Researcher: The target is a peptidase from metagenomes, possibly just one domain of it: MRGIAIKQLTECVPGGSEDYRAGYILKFNYDVDAVEQLKKLVPHTHREWHPDAHFWWVSEEYENVLTKMFGNFEALTKWQGKLL

The starting binder is a nanobody: QVQLVESGGGLVQAGGSLRLSCAASGFTSSVWRMEWYRQAPGKEREGVAGIRPSGHGTRYADSVKGRFTISRDNAKNTVYLQMNSLKPEDTAVYYCNVILTRRPGGFDIYWGQGTQVTVSA

Predicted starting complex, target first:
């Protein structure tokens, strides 16, 4: 039986990569399992770790991965216009 | 400068159809998403539909699912909202937005002026 160790984001907002590709800026409390899963499921060409600001960028192409990994991903990203 | 041009609104009888267009221009940042919102008199602005340039992540308000379809033309940064089986309750000013990504940690949202949709009984 599979546990419900679904991870939680502390922040998820739109953001560009260093080469201006569209994606998500993710923050979550340090969790080695979450980092390992992210690296396993998202190719290195479609993610960035930004150590100074302590966030990940993940390409929009891998949104399905984020939906499965993070229980609150959909709630944080549904209507971006109303959050501003 | 960023510009959004909405068009396609008008007066239509219940059961009818309208197609809205929204063209975004004047920017070099990547489009993250374009969305349609609406605001009826005396009500708060509400999300209607959204789409990303990749075609993934289309979203609809429950009240319009099955009746409205959002689509896009990436070459023109234009989105369309096909509205079928219109009801008087769909009467509102419809607004388009564009969400642009900038450098990591940032985004901007720009809004159009809106287009009136009036659905008569």
């Amino acid at each position: 039986m599979r546990g419900i160790a679904i991870k939680q984001l502390t922040e998820c907002v739109p953001g560009g990569s260093e080469d201006y590709r569209a994606g998500y800026i993710l923050k979550f409390n340090y969790d080695v399992d979450a980092v390992e899963q992210l690296k396993k499921l998202v190719p290195h060409t479609h993610r960035e770790w930004h150590p100074d600001a302590h966030f990940w960028w993940v390409s929009e192409e891998y949104e399905n991965v984020l939906t499965k990994m993070f229980g609150n991903f959909e709630a944080l990203t549904k209507w971006q216009g109303k959050l501003l | 400068q960023v510009q959004l041009v909405e068009s396609g609104g008008g007066l239509v009888q219940a059961g009818g159809s309208l197609r809205l267009s929204c063209a975004a221009s004047g920017f070099t940042s990547s489009v993250w998403r374009m969305e349609w919102y609406r605001q009826a008199p005396g009500k708060e602005r509400e999300g209607v539909a959204g789409i990303r340039p990749s075609g993934h992540g289309t979203r609809y308000a429950d009240s319009v699912k099955g009746r409205f379809t959002i689509s896009r033309d990436n070459a023109k940064n234009t989105v369309y909202l096909q509205m079928n089986s219109l009801k008087p309750e769909d009467t509102a000013v419809y607004y388009c937005n564009v969400i642009l990504t900038r450098r990591p940690g940032g985004f901007d949202i720009y809004w159009g002026q809106g287009t009136q949709v009036t659905v008569s009984a």

Numbering runs sequentially along each chain, without an antibody scheme. How does this design sit?

Modeller: It has no reliably predicted position on the target. All structures and outcomes here are computed rather than measured, so real binding may differ. Each variant is compared with the template, the best design so far.

Researcher: What does G47→M + A49→W + R52→H do in the binder?

Modeller: The modelled interface deteriorates. Two small framework residues become bulky and a CDR2 arginine becomes histidine, but neither design has a dependable pose, so contacts cannot explain the decline.

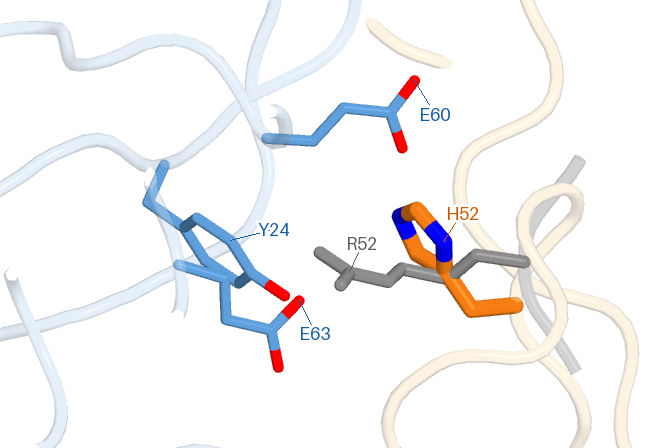
R52→H near target Y24, E60 and E63, with the old side chain gray, the new one orange and target residues blue. Each close-up shows one of several predicted models, with close polar atoms joined by dashes; a bond that most other predictions lack is treated as absent in the text.

Researcher: And S54→D + G105→N?

Modeller: The modelled interaction gets weaker. CDR2 gains a negative charge and CDR3 loses a flexible glycine, while the binder's placement stays uncertain.

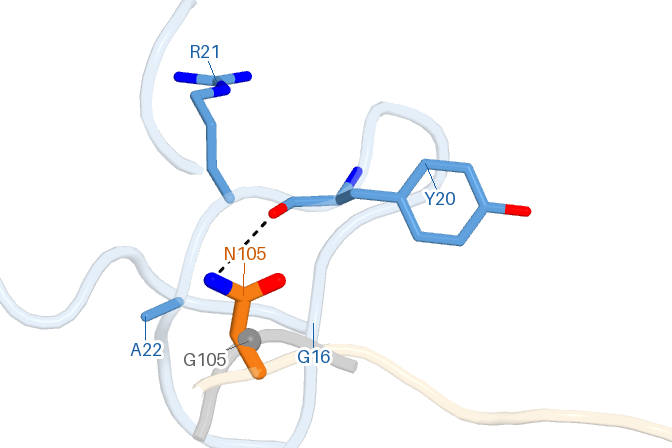
G105→N near target G16, Y20, R21 and A22, with the old binder laid onto the new pose.

Researcher: What about R52→K + F107→L?

Modeller: This pair weakens the modelled interaction. Lysine keeps the positive charge in CDR2, and leucine removes an aromatic ring from CDR3. There are no trustworthy contacts to show which matters.

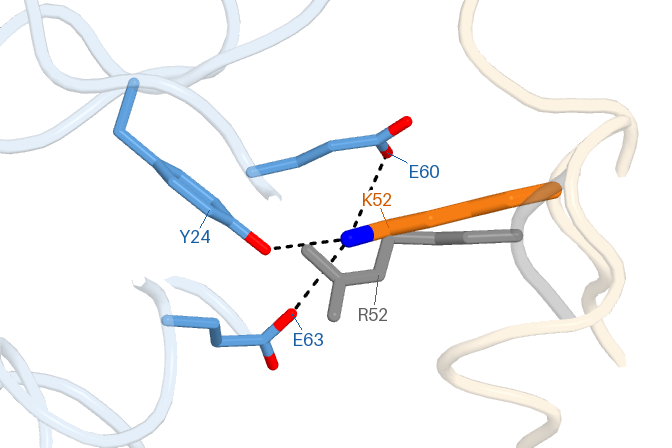
R52→K beside target Y24, E60 and E63.

Researcher: What happens with F107→Y alone?

Modeller: The modelled interface is about as good as before, so the template stays. Tyrosine adds a hydroxyl to the ring, and a pose now emerges with Y107 against target V13 and P14. Those nonpolar residues plausibly suit a ring, though the contact brings no overall gain here.

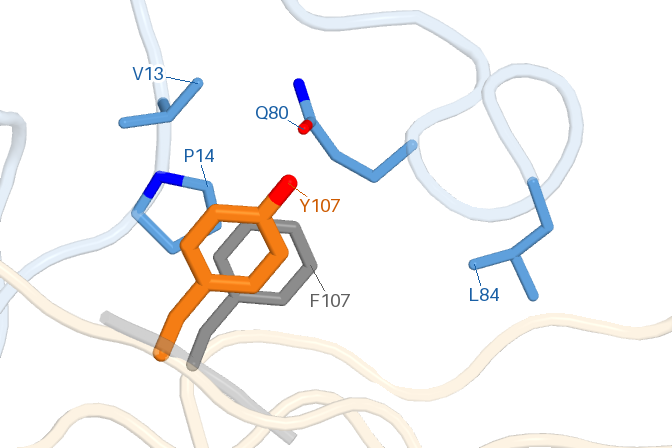
F107→Y with target V13, P14, Q80 and L84.

Researcher: How does R52→H + P53→S + R102→Y fare?

Modeller: The modelled interaction is essentially unchanged, and the substitutions are not kept. Removing an arginine from each of CDR2 and CDR3, along with a rigid proline, leaves the pose unresolved.

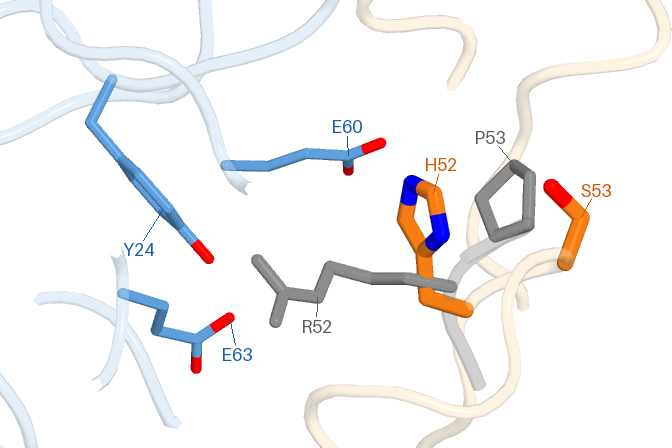
R52→H + P53→S near target Y24, E60 and E63.

Researcher: And T101→A + P104→Y + F107→W, all in CDR3?

Modeller: The modelled interface deteriorates. Position 101 shrinks while the other two grow, and without a settled pose I cannot assign a cause.

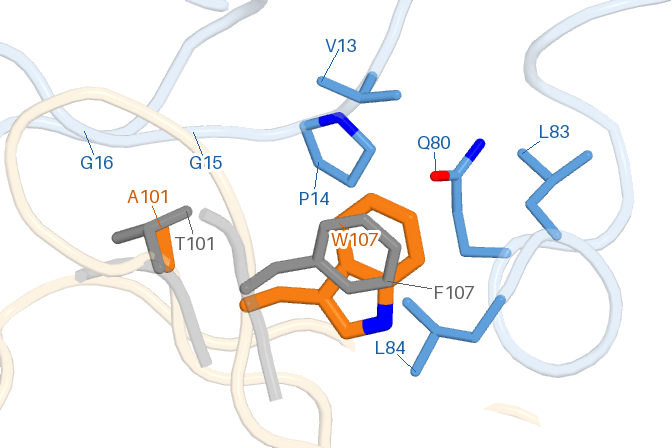
T101→A + F107→W with target V13, P14, G15, G16, Q80, L83 and L84.

Researcher: What does G47→W + R52→H give?

Modeller: A weaker modelled interaction, with no reliable contacts to explain it. Histidine at 52 has yet to feature in a gain, but it has always come with other substitutions, here a large framework tryptophan.

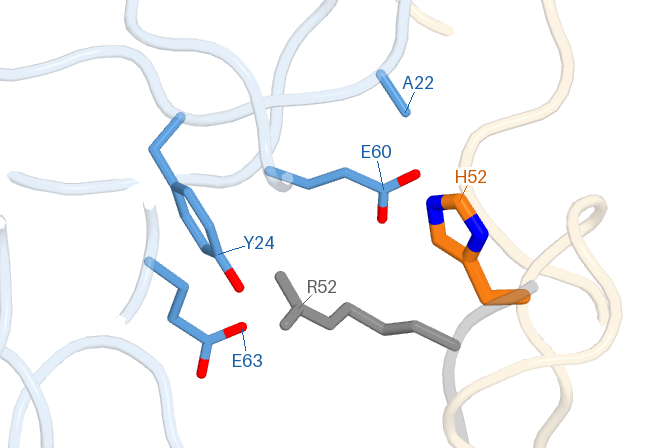
R52→H beside target A22, Y24, E60 and E63.

Researcher: What about G47→W + G50→W + I99→Y?

Modeller: The modelled interaction gets weaker. Adding aromatic bulk across the framework, CDR2 and CDR3 still leaves the binder without a definite placement.

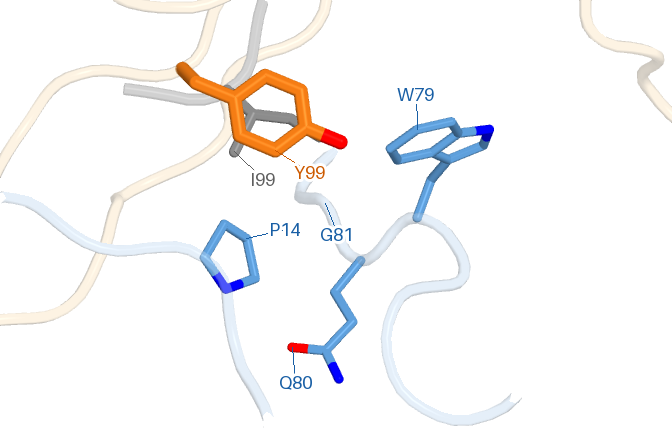
I99→Y with target P14, W79, Q80 and G81.

Researcher: And S54→F + R102→N + P104→T?

Modeller: With these, the modelled interface deteriorates. CDR2 gains a ring, and CDR3 trades arginine and proline for neutral polar residues. The pose is too uncertain to say why.

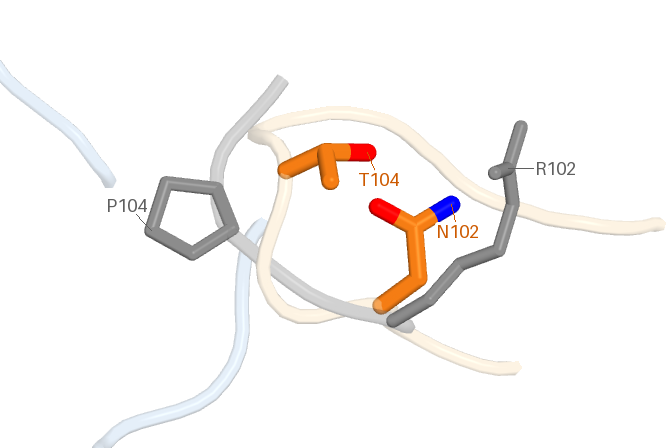
R102→N + P104→T, with the old binder laid onto the new pose and no target residue close enough to draw.

Researcher: What comes of A49→V + G50→P?

Modeller: The modelled interaction weakens, so the starting design remains the template. Valine and proline could constrain the backbone where the framework enters CDR2, but no dependable structure supports that guess.

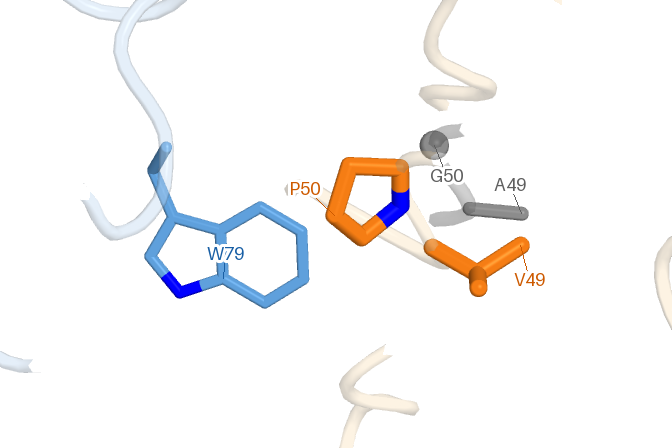
A49→V + G50→P near target W79.

Researcher: How about R52→N + T101→Y + F107→Y?

Modeller: The modelled interface improves, and this variant becomes the template. The uncertain placement gives way to a defined pose. In CDR2, N52 hydrogen-bonds to target E60 and E63. In CDR3, Y101 lies against target P14, G15, G16 and A22, while Y107 meets target V13 and P14.

An amide can donate hydrogen bonds to glutamates, and glycines leave backbone exposed for a flat ring to cover. Since Y107 alone gives no gain, N52, Y101 or both probably contribute, perhaps in concert with it.

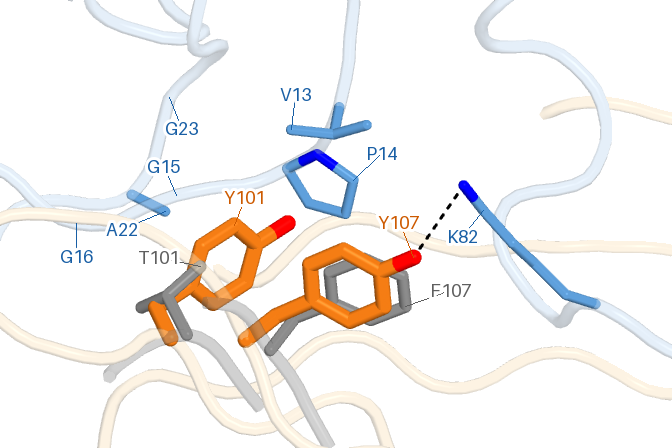
T101→Y + F107→Y with target V13, P14, G15, G16, A22, G23 and K82.

Researcher: From that template, what does N52→R + Y101→T + P104→G do?

Modeller: The modelled interaction stays about level, and the template is retained. R52 forms a salt bridge with target E63 in place of the asparagine's hydrogen bonds. T101 keeps the tyrosine's contacts except target G16. Whereas P104 only grazes target G16, E18, H50 and F55, G104 bonds backbone to backbone with target G16 and S17.

Elsewhere, binder S30 gains a hydrogen bond to the backbone of target Y20, and binder W32 meets target P14 and Y24. Binder V31 loses target A22, and binder R33 loses target K78 and Q80. Gains and losses appear to balance, so N52 and Y101 are not the only workable arrangement.

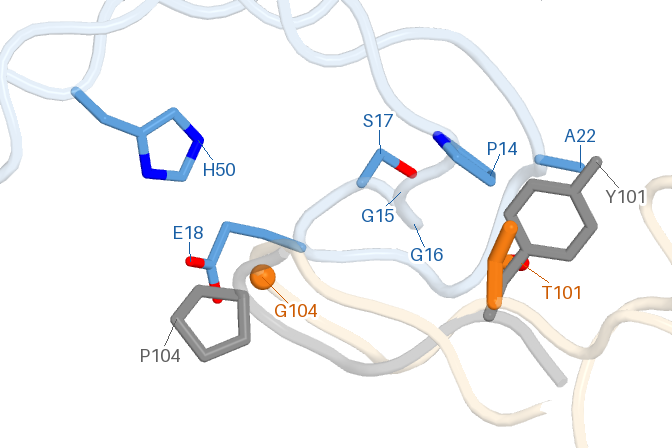
Y101→T + P104→G with target P14, G15, G16, S17, E18, A22 and H50.

Researcher: And N97→D + Y101→F + G105→F?

Modeller: The modelled interface deteriorates sharply, and the pose becomes unreliable. In the template, binder N97 just brushes target G81, Y101 covers the patch around target P14, and binder G105 lightly touches target G15, G16 and I25. A ring at 105 may crowd that close approach, but the new charge at 97 or the missing hydroxyl at 101 could also be responsible.

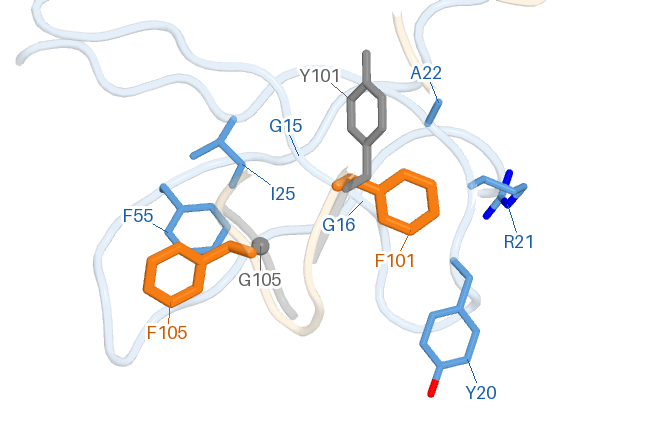
Y101→F + G105→F with target G15, G16, Y20, R21, A22, I25 and F55.

Researcher: What happens with S54→F + R103→F?

Modeller: The modelled interaction gets stronger, and both substitutions are carried forward. In CDR2, position 54 exchanges its backbone hydrogen bond to target E60 for packing against target A22. In CDR3, the old R103 touches target E18 and Y20, with a salt bridge to E18 and a hydrogen bond to its backbone. F103 instead rests against target G16, Y20 and R21, a surface that may suit a ring better than a charge.

Binder R33 also gains a hydrogen bond to the backbone of target T77, and P104 settles against target E18. Contacts from binder R33, R59 and Y101 to target Q80, Y24 and G16, respectively, disappear. This variant alone cannot divide the credit between the substitutions.

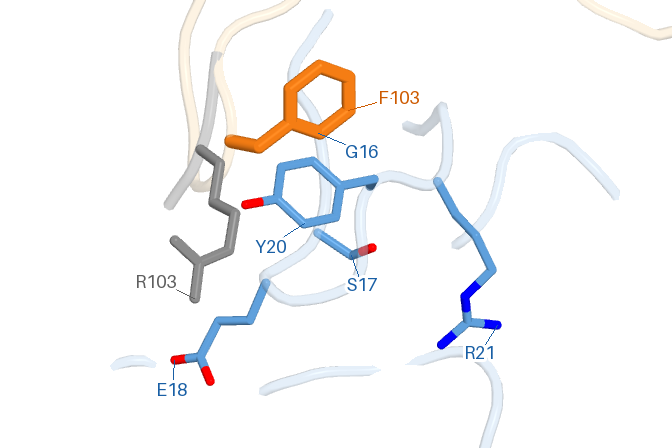
R103→F with target G16, S17, E18, Y20 and R21.

Researcher: What does F103→R do by itself?

Modeller: It makes the modelled interaction much weaker. The ring's packing against target G16, Y20 and R21 is gone, and the binder no longer has a clear position. This isolates F103 as important in the template and suggests that F54 alone does not account for the preceding gain.

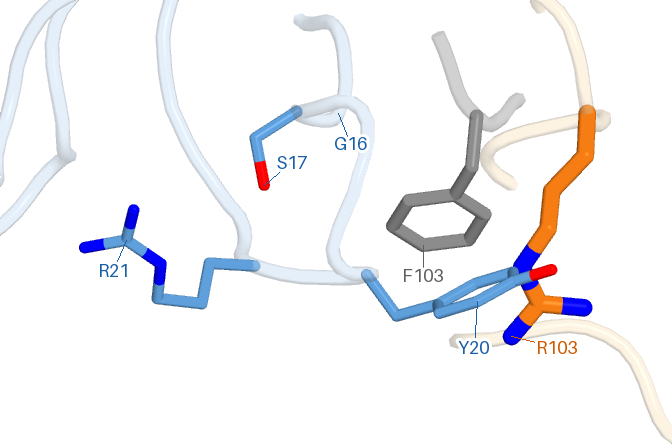
F103→R near target G16, S17, Y20 and R21, with the variant laid onto the earlier design's pose.

Researcher: And F54→M?

Modeller: The modelled interface improves, making this the new template. Where F54 touches target A22, M54 lies against target E60 and restores the hydrogen bond from its own backbone to that residue, although binder R33 loses its bond to target T77. Serine makes the same backbone bond, so methionine's advantage may be a flexible side chain that allows the bond while adding packing.

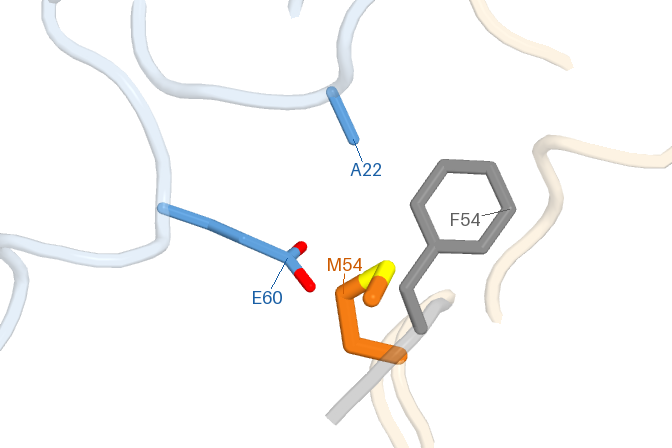
F54→M beside target A22 and E60.

Researcher: With M54 in place, what does F103→R give?

Modeller: A far weaker modelled interaction, so F103 stays. Its ring contacts target G16, S17, Y20 and R21, whereas the arginine variant cannot be placed reliably. Methionine at 54 evidently does not make up for the loss.

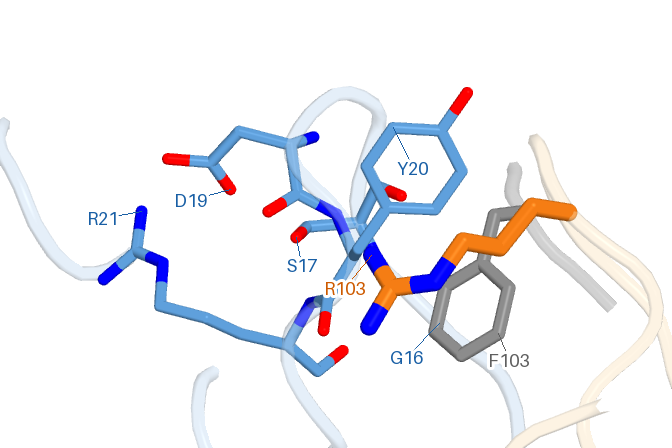
F103→R near target G16, S17, D19, Y20 and R21, with the variant laid onto the earlier design's pose.

Researcher: What about S30→R + F103→R?

Modeller: The modelled interface deteriorates greatly. Position 30, in CDR1, has no consistent target contact as either residue. R103 lies along target S17, E18 and Y20, forming the salt bridge to E18 and the hydrogen bond to its backbone, but it lacks the ring's contacts with target G16 and R21. Binder I99 and P104 also lose their packing against target P14 and E18, respectively. Even when the salt bridge forms, it seems a poor exchange for the aromatic packing.

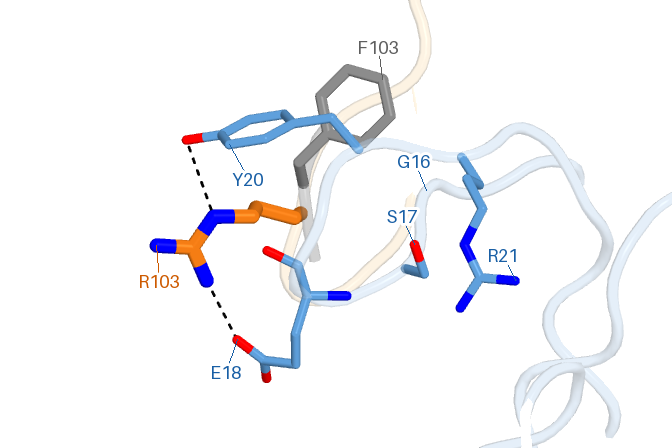
F103→R with target G16, S17, E18, Y20 and R21.

Researcher: Which design comes out best overall?

Modeller: The one carrying R52→N + S54→M + T101→Y + R103→F + F107→Y. Its modelled interaction is far stronger than that of the starting design, and its interface is predicted with confidence.

Its sequence is: QVQLVESGGGLVQAGGSLRLSCAASGFTSSVWRMEWYRQAPGKEREGVAGINPMGHGTRYADSVKGRFTISRDNAKNTVYLQMNSLKPEDTAVYYCNVILYRFPGGYDIYWGQGTQVTVSA

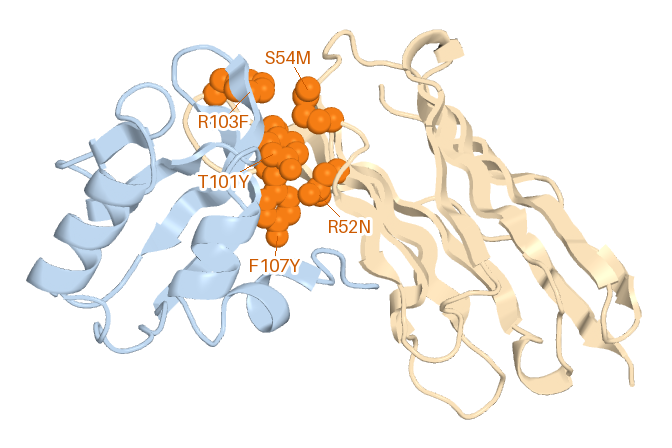
The whole final complex, with the target pale blue, the binder pale orange and side chains that differ from the start as orange spheres.

Researcher: What does this target want from a binder?

Modeller: The predictions favor aromatic CDR3 side chains along the target stretch from V13 to A22. The clearest case is F103, against target G16, S17, Y20 and R21. Y101 and Y107 both meet target P14, though their separate contributions are less certain. Binder R102 and G105 add backbone-to-backbone hydrogen bonds with target G16.

In CDR2, they favor methionine over phenylalanine at 54, beside target E60. A hydrogen-bond donor fits at 52: N52 reaches target Y24 and E63, and arginine also engages E63 in one combination.

Unchanged residues carry much of the remaining interface. Binder R59 forms a salt bridge with target E63, and binder R33, E35, Y37, R45, Y60, I109 and W111 line the target stretch from K78 to L83.

Above all, the predictions argue against trading the ring at 103 for arginine, however inviting target E18 looks. More tentatively, since these substitutions appear only in combinations, they disfavor enlarging the small binder residues at 47, 49, 50 and 105.